Interviewer: What surface does this binder cover?

Designer: Mostly a sheet of strands on bacterial S-adenosylmethionine decarboxylase proenzyme, where hydrophobic side chains lie beside polar and charged ones. Two helices of a 74-residue minibinder rest against it. All structures and changes in binding here are computed, not measured.

Interviewer: The target sequence is: MNALGRHALVELWDAKGLDRAELGEEALAECVKAVGATLLDTRFVRFPNGGYSGVCILAESHVTIHTWPEHGYAAVDIFSCGPRMDIAAGLEVLKKYFEPGHVQVVEVRRGIVS

The starting binder is: GRAEKNREYLEGFEEFLDMVDDAARILGDPMSKAQLVASAYSLYLMSLEILKDAESRRKAREIFERFLERMRAQ

This is the structural model for those sequences.
Amino acid sequence: MNALGRHALVELWDAKGLDRAELGEEALAECVKAVGATLLDTRFVRFPNGGYSGVCILAESHVTIHTWPEHGYAAVDIFSCGPRMDIAAGLEVLKKYFEPGHVQVVEVRRGIVS
Amino acid sequence: GRAEKNREYLEGFEEFLDMVDDAARILGDPMSKAQLVASAYSLYLMSLEILKDAESRRKAREIFERFLERMRAQ
């Protein structure tokens, strides 16, 4: 199966730090290093419910995060335009920082060319 | 109150969409743009769970629709 992009959809449940955007910034920066990518820029926004959303711009990739502390849930999307990223290493960083009770990961391939 | 919190939420939502617009311009490729739009859409859907009143939901939809037009114009 040929694909132009690969997408890891990471579900963090019963997680900590979902209302501390500074922790999320550090976690994503370390996640980017662990997957083997180069961080170019990071932008985060805080919401009045305590949650936050962020985007990390990498050379030819990106990571986004959305947190809902009221549900103990965070969605982290790791998108890559190639096979070089070590997604498993990135997941270990996310687990270290957010200490989730459980994690679900779906890998999706985008831009399938037949 | 509720109205003030909803207004602040809408402002944060729009700020995130501006961040996505910038990220898409910096990255420049259509796959990154599509994925960033999908992430923004996820936030839009979740905002409807936070914004319970019709006026705030209408504003969220208008903000997202303007964002989609900006993304198409890239």

Each step is compared with the template, the best design so far. Binder L43, on helix 2, rests against target F47 and H66. Is L43M tighter, looser or the same?

Designer: Much looser, by prediction. No reliable bound arrangement emerges. Methionine is also hydrophobic, so leucine's branched shape may matter.

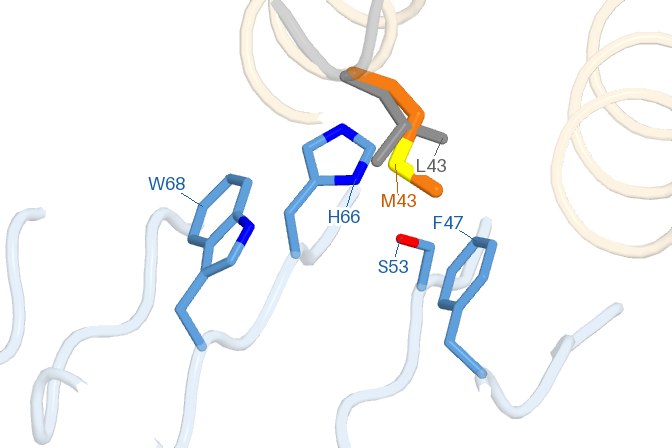
L43M laid onto the template's pose near target F47 and H66, with the old side chain gray, the new one orange and target residues blue. These views use one predicted model apiece and draw its polar contacts as dashes; the text goes by what most predictions agree on, which may be fewer bonds.

Interviewer: Binder L36, also on helix 2, touches target H62, while L43 meets target F47 and H66. Is L36T with L43E good or bad?

Designer: Very bad for predicted binding. The binder cannot be placed confidently. Burying a charge could be costly, but either replacement might be responsible.

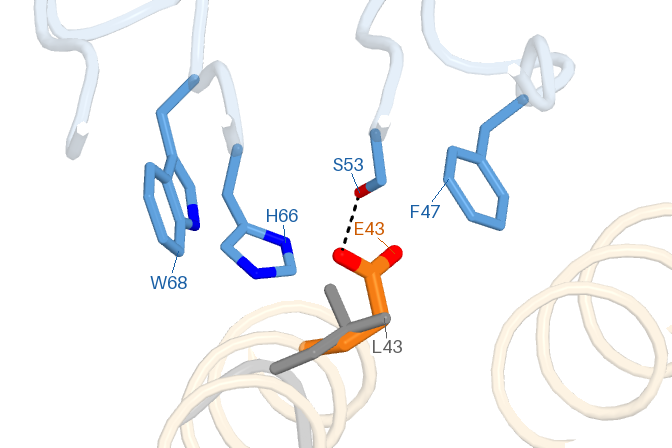
L43E near target F47 and H66.

Interviewer: On helix 1, M19 contacts target R43, F44 and V55. What would you expect from M19I?

Designer: Expect much stronger binding. Isoleucine keeps target R43 and V55, though not F44. Its stiffer, branched side chain may sacrifice less freedom on binding. M19I enters the template.

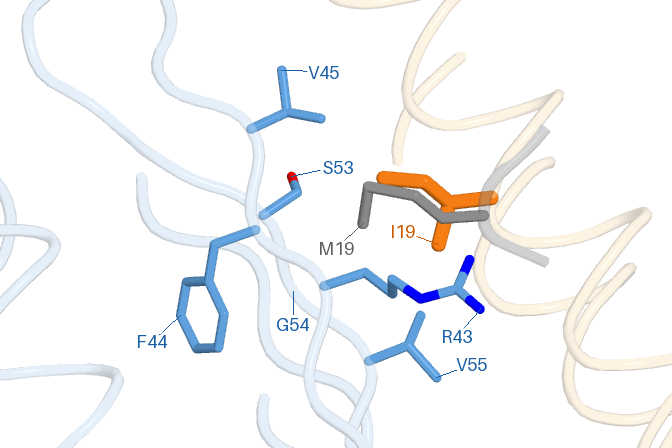
M19I near target R43, F44 and V55.

Interviewer: M31, on helix 2, lies against target F79 and R110. What happens to affinity with M31Y?

Designer: Predicted affinity falls sharply. Tyrosine leaves target F79 and only grazes R110, perhaps because a rigid ring cannot follow methionine's bend.

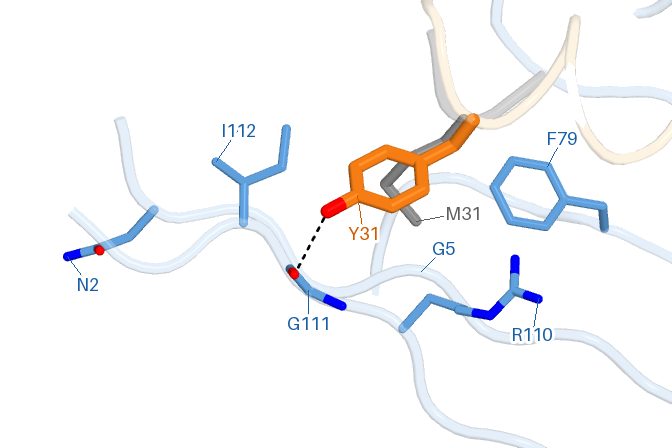
M31Y near target F79 and R110.

Interviewer: D22, on helix 1, forms a salt bridge with target R43. Which way does binding move with D22E?

Designer: Steeply downward, in the prediction. Glutamate still makes the bridge, so the contacts don't explain the drop.

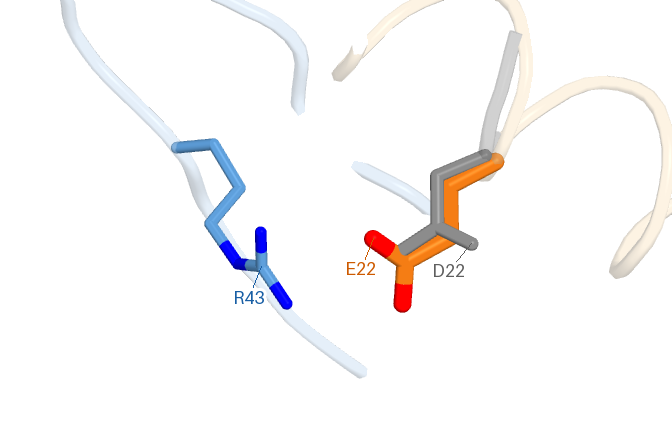
D22E beside target R43.

Interviewer: G12, on helix 1, skims target V45 and F47. S39, on helix 2, hydrogen-bonds to target T64 and H66. Is G12F with S39Y a downgrade?

Designer: Yes, a large predicted downgrade, with no dependable placement. Rings may not fit where such small residues sit, though this step cannot separate their effects.

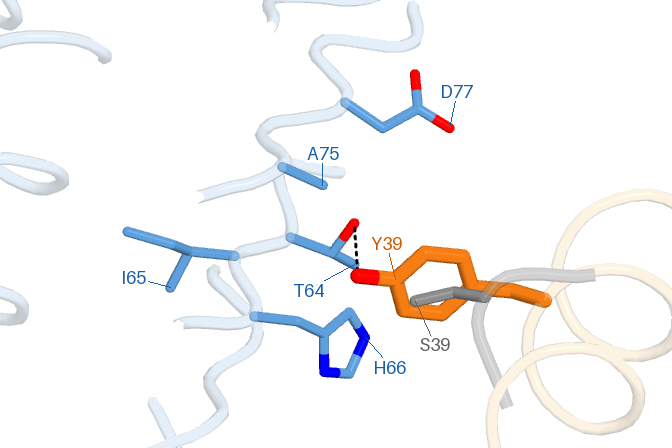
S39Y near target T64, H66 and D77.

Interviewer: S32, on helix 2, just brushes target H62 and F79. Your verdict on S32M?

Designer: Far looser, as modelled. Methionine reaches target E60, S61, H62, F79 and C81, so lack of contact isn't the explanation. It may crowd a partly polar spot.

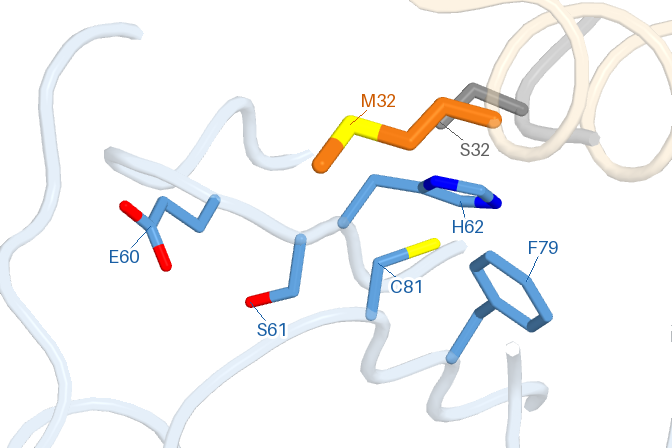
S32M among target E60, S61, H62, F79 and C81.

Interviewer: Y9, on helix 1, leans on target F47 and P48, and binder S39 bonds to target T64 and H66. Good or bad: Y9F with S39N?

Designer: Very bad, the prediction says. Phenylalanine keeps target F47 but loses P48. Asparagine hydrogen-bonds to target T64, H66 and now D77. An added bond doesn't guarantee a gain, and neither replacement can be blamed alone.

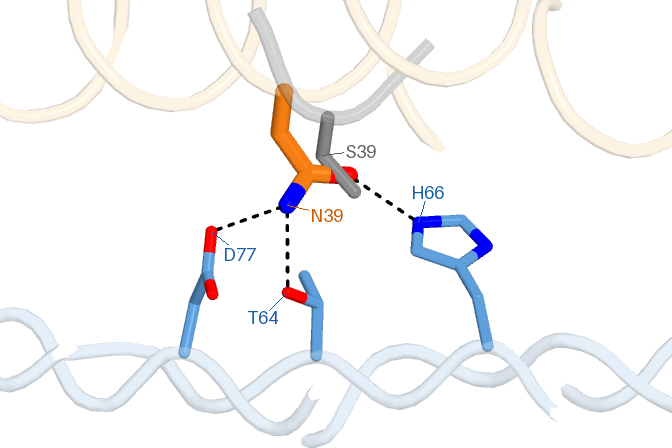
S39N near target T64, H66 and D77.

Interviewer: Q35, on helix 2, hydrogen-bonds to target H7 and touches F79. What should we expect from Q35N?

Designer: Expect weaker binding. Asparagine still touches both but loses the hydrogen bond, probably because its amide has less reach.

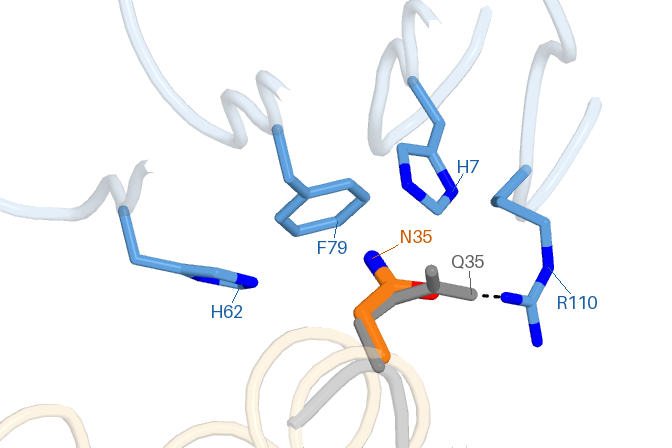
Q35N near target H7 and F79.

Interviewer: Back to binder L43, against target F47 and H66. What does L43Q do to affinity?

Designer: Computed affinity drops a long way. Glutamine hydrogen-bonds to target H66 but leaves F47. Binder M31 also loses target R110, and binder S39 its backbone hydrogen bond with target H66. A polar group seems a poor substitute for leucine's fit.

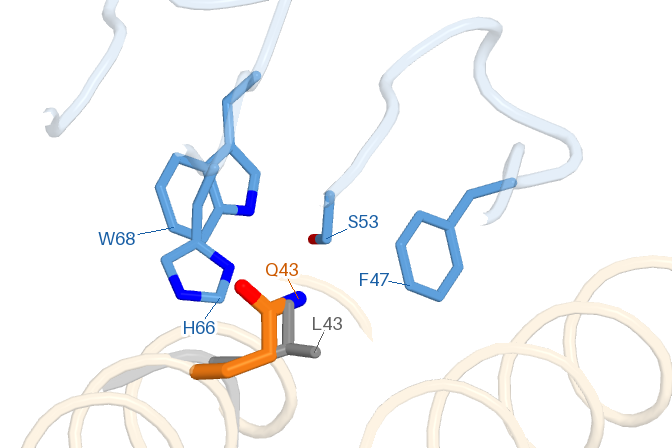
L43Q near target F47 and H66.

Interviewer: D22I replaces the aspartate paired with target R43. In which direction does binding go?

Designer: Far downward, as predicted. Isoleucine hardly reaches the arginine, and binder M31 loses target R110. The missing bridge probably hurts, although glutamate's result suggests that geometry matters alongside charge.

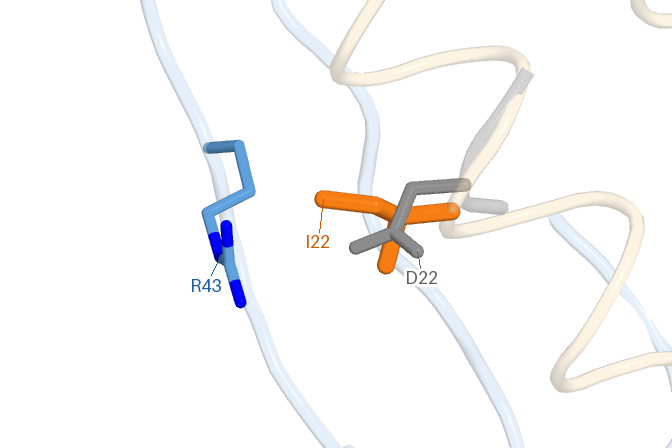
D22I beside target R43.

Interviewer: Is S39R, replacing the serine bonded to target T64 and H66, a downgrade?

Designer: Yes, a severe one in the prediction, leaving no trustworthy complex. Arginine is probably too big, consistent with the other variants that enlarge this position.

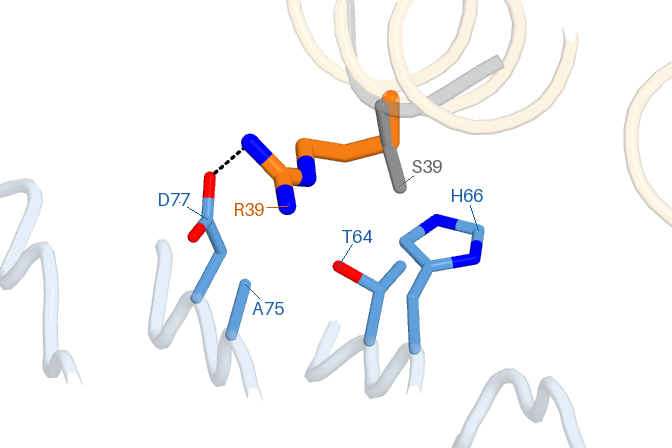
S39R near target T64, H66 and D77.

Interviewer: On helix 1, D22 pairs with target R43 and I26 touches target I57. Is D22S with I26E tighter, looser or the same?

Designer: Predicted to be much looser, with the binder's position uncertain. The pair removes a bridging charge and puts another beside a hydrophobic residue, and either could hurt.

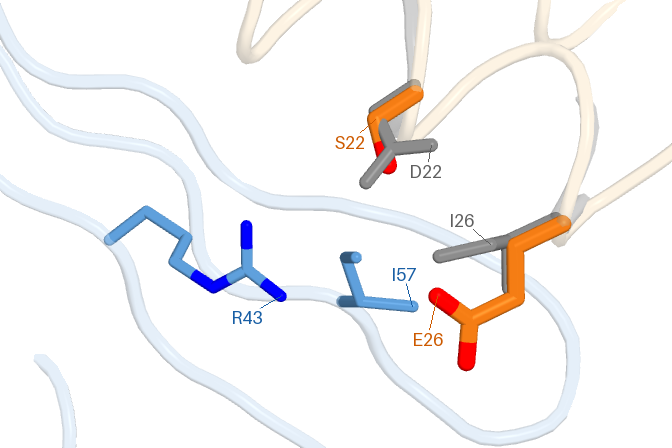
I26E and D22S near target I57 and R43.

Interviewer: Also on helix 1, E8 touches target P48, and Y9 meets target F47 and P48. Is E8Q with Y9W good or bad?

Designer: Good for predicted binding, and both join the template. They keep those contacts, while binder E49 gains one with target W68. The broader ring may cover the patch better, or removing the charge may help, but neither is isolated.

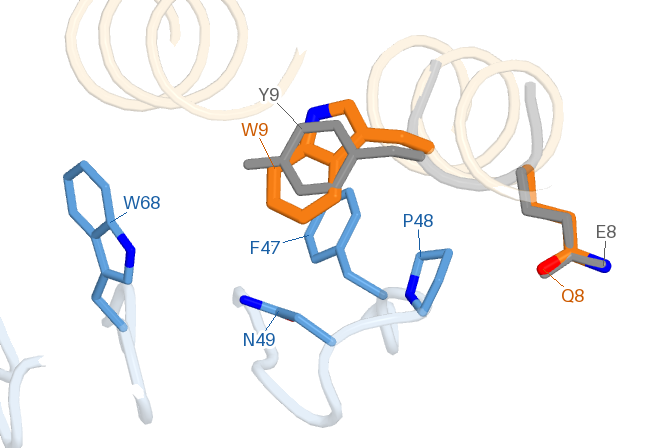
Y9W and E8Q near target F47, P48 and W68.

Interviewer: F16, on helix 1, lies across target S53, G54, V55 and H66. What would you expect of F16L?

Designer: Expect much weaker binding. No convincing complex emerges. Target G54 has no side chain, likely leaving a hollow that a flat ring fills better than leucine.

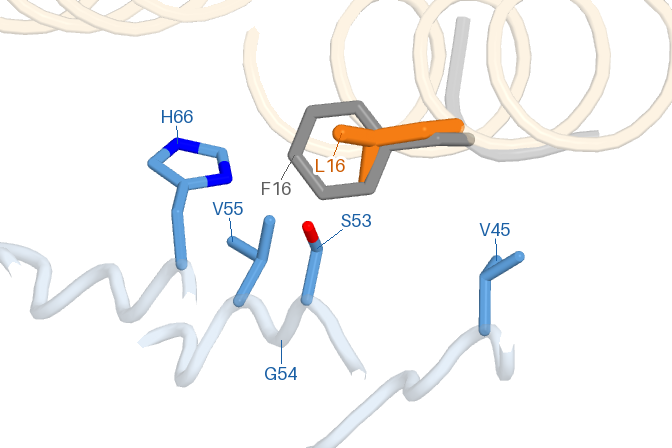
F16L near target S53, G54, V55 and H66.

Interviewer: Further along, binder A23 touches target I57. How does affinity respond to A23L?

Designer: Modelled affinity falls. Leucine reaches target V55, I57 and H62, but binder D22 loses its salt bridge, and binder I26 and L27 lose target I57. The bulk seems to wedge its neighbours away.

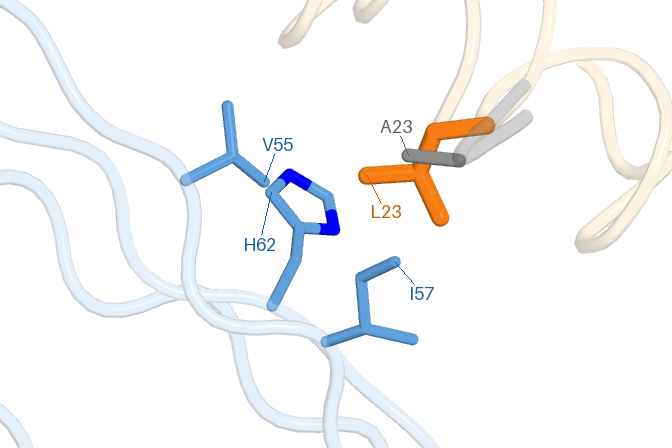
A23L near target V55, I57 and H62.

Interviewer: S42, on helix 2, scarcely meets target H66. Which way does S42R move binding?

Designer: Upward: predicted binding improves, and the template takes S42R. Arginine forms a salt bridge with target D77, and binder L36 gains target V55. The long, positive side chain probably helps by reaching a charge that serine cannot.

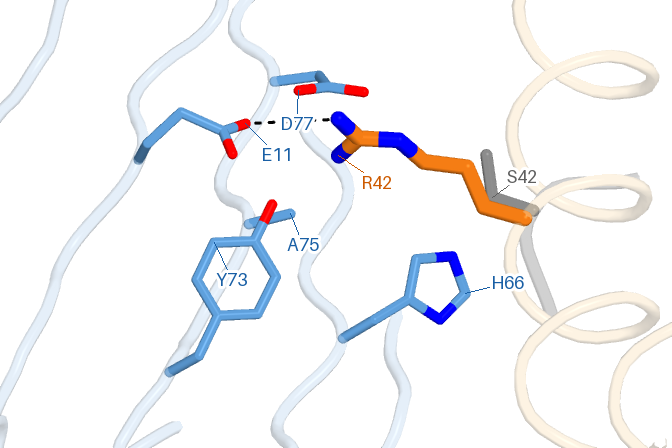
S42R near target H66 and D77.

Interviewer: Binder G12 lightly touches target V45 and F47. Is G12Y a downgrade?

Designer: Yes, a large one, as computed. Tyrosine contacts target V45, F47 and P48, and binder F16 gains target V45. However, binder Q8 loses target P48, and binder Q35 loses target H62. A ring here may shift the whole binder.

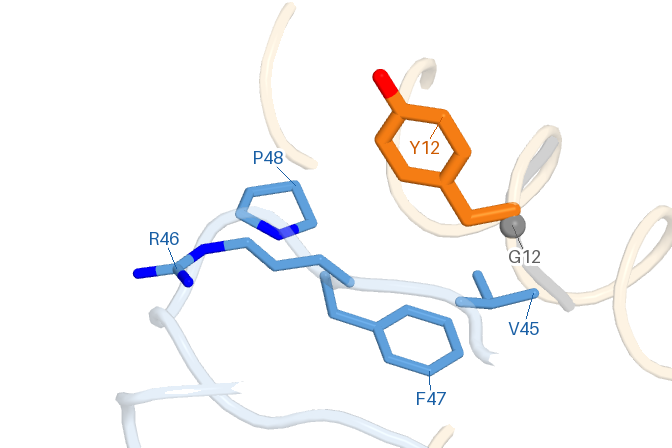
G12Y near target V45, F47 and P48.

Interviewer: In this template, L43 rests on target F47. Your verdict on L43V?

Designer: Looser, by prediction. Valine only skims target F47, S53 and H66. Binder F16 and R42 gain target V45 and H66 respectively, but binder S39 loses its packing against target T64 and its backbone bond with H66. Valine is probably too short.

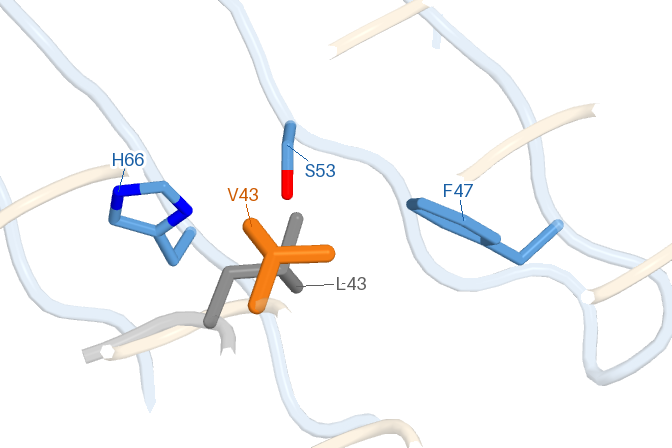
L43V near target F47, S53 and H66.

Interviewer: Which design ranks highest overall?

Designer: The one carrying E8Q, Y9W, M19I and S42R, which has a confidently modelled interface and is predicted to bind far better than the start.

Its sequence is: GRAEKNRQWLEGFEEFLDIVDDAARILGDPMSKAQLVASAYRLYLMSLEILKDAESRRKAREIFERFLERMRAQ

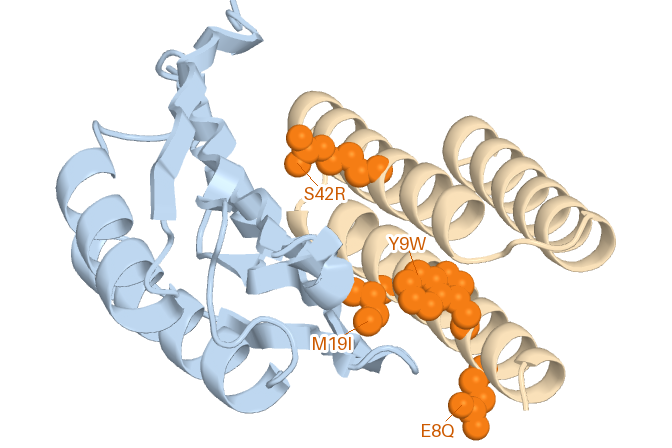
The final complex, with the target pale blue, the binder pale orange and the side chains that differ from the start as orange spheres.

Interviewer: What does this target want from a binder?

Designer: On helix 1, the predictions favor closely fitted hydrophobic side chains: W9, accompanied by Q8, at target F47 and P48; F16 over target G54; I19 against target V55; and a small A23 that lets I26 and L27 reach target I57. The short acid D22 pairs with target R43.

On helix 2, they favor leucine at 36 against target V55 and H62, leucine at 43 against target F47, and methionine over tyrosine at 31. Polar residues need suitable reach: Q35 to target H7, a small S39 to target H66, and R42 to target D77.

They disfavor extra bulk at binder positions 12, 23, 32 and 39, and even conservative replacements of F16, D22, Q35 or L43. Added contacts appear to be worth little when they displace the neighbouring ones.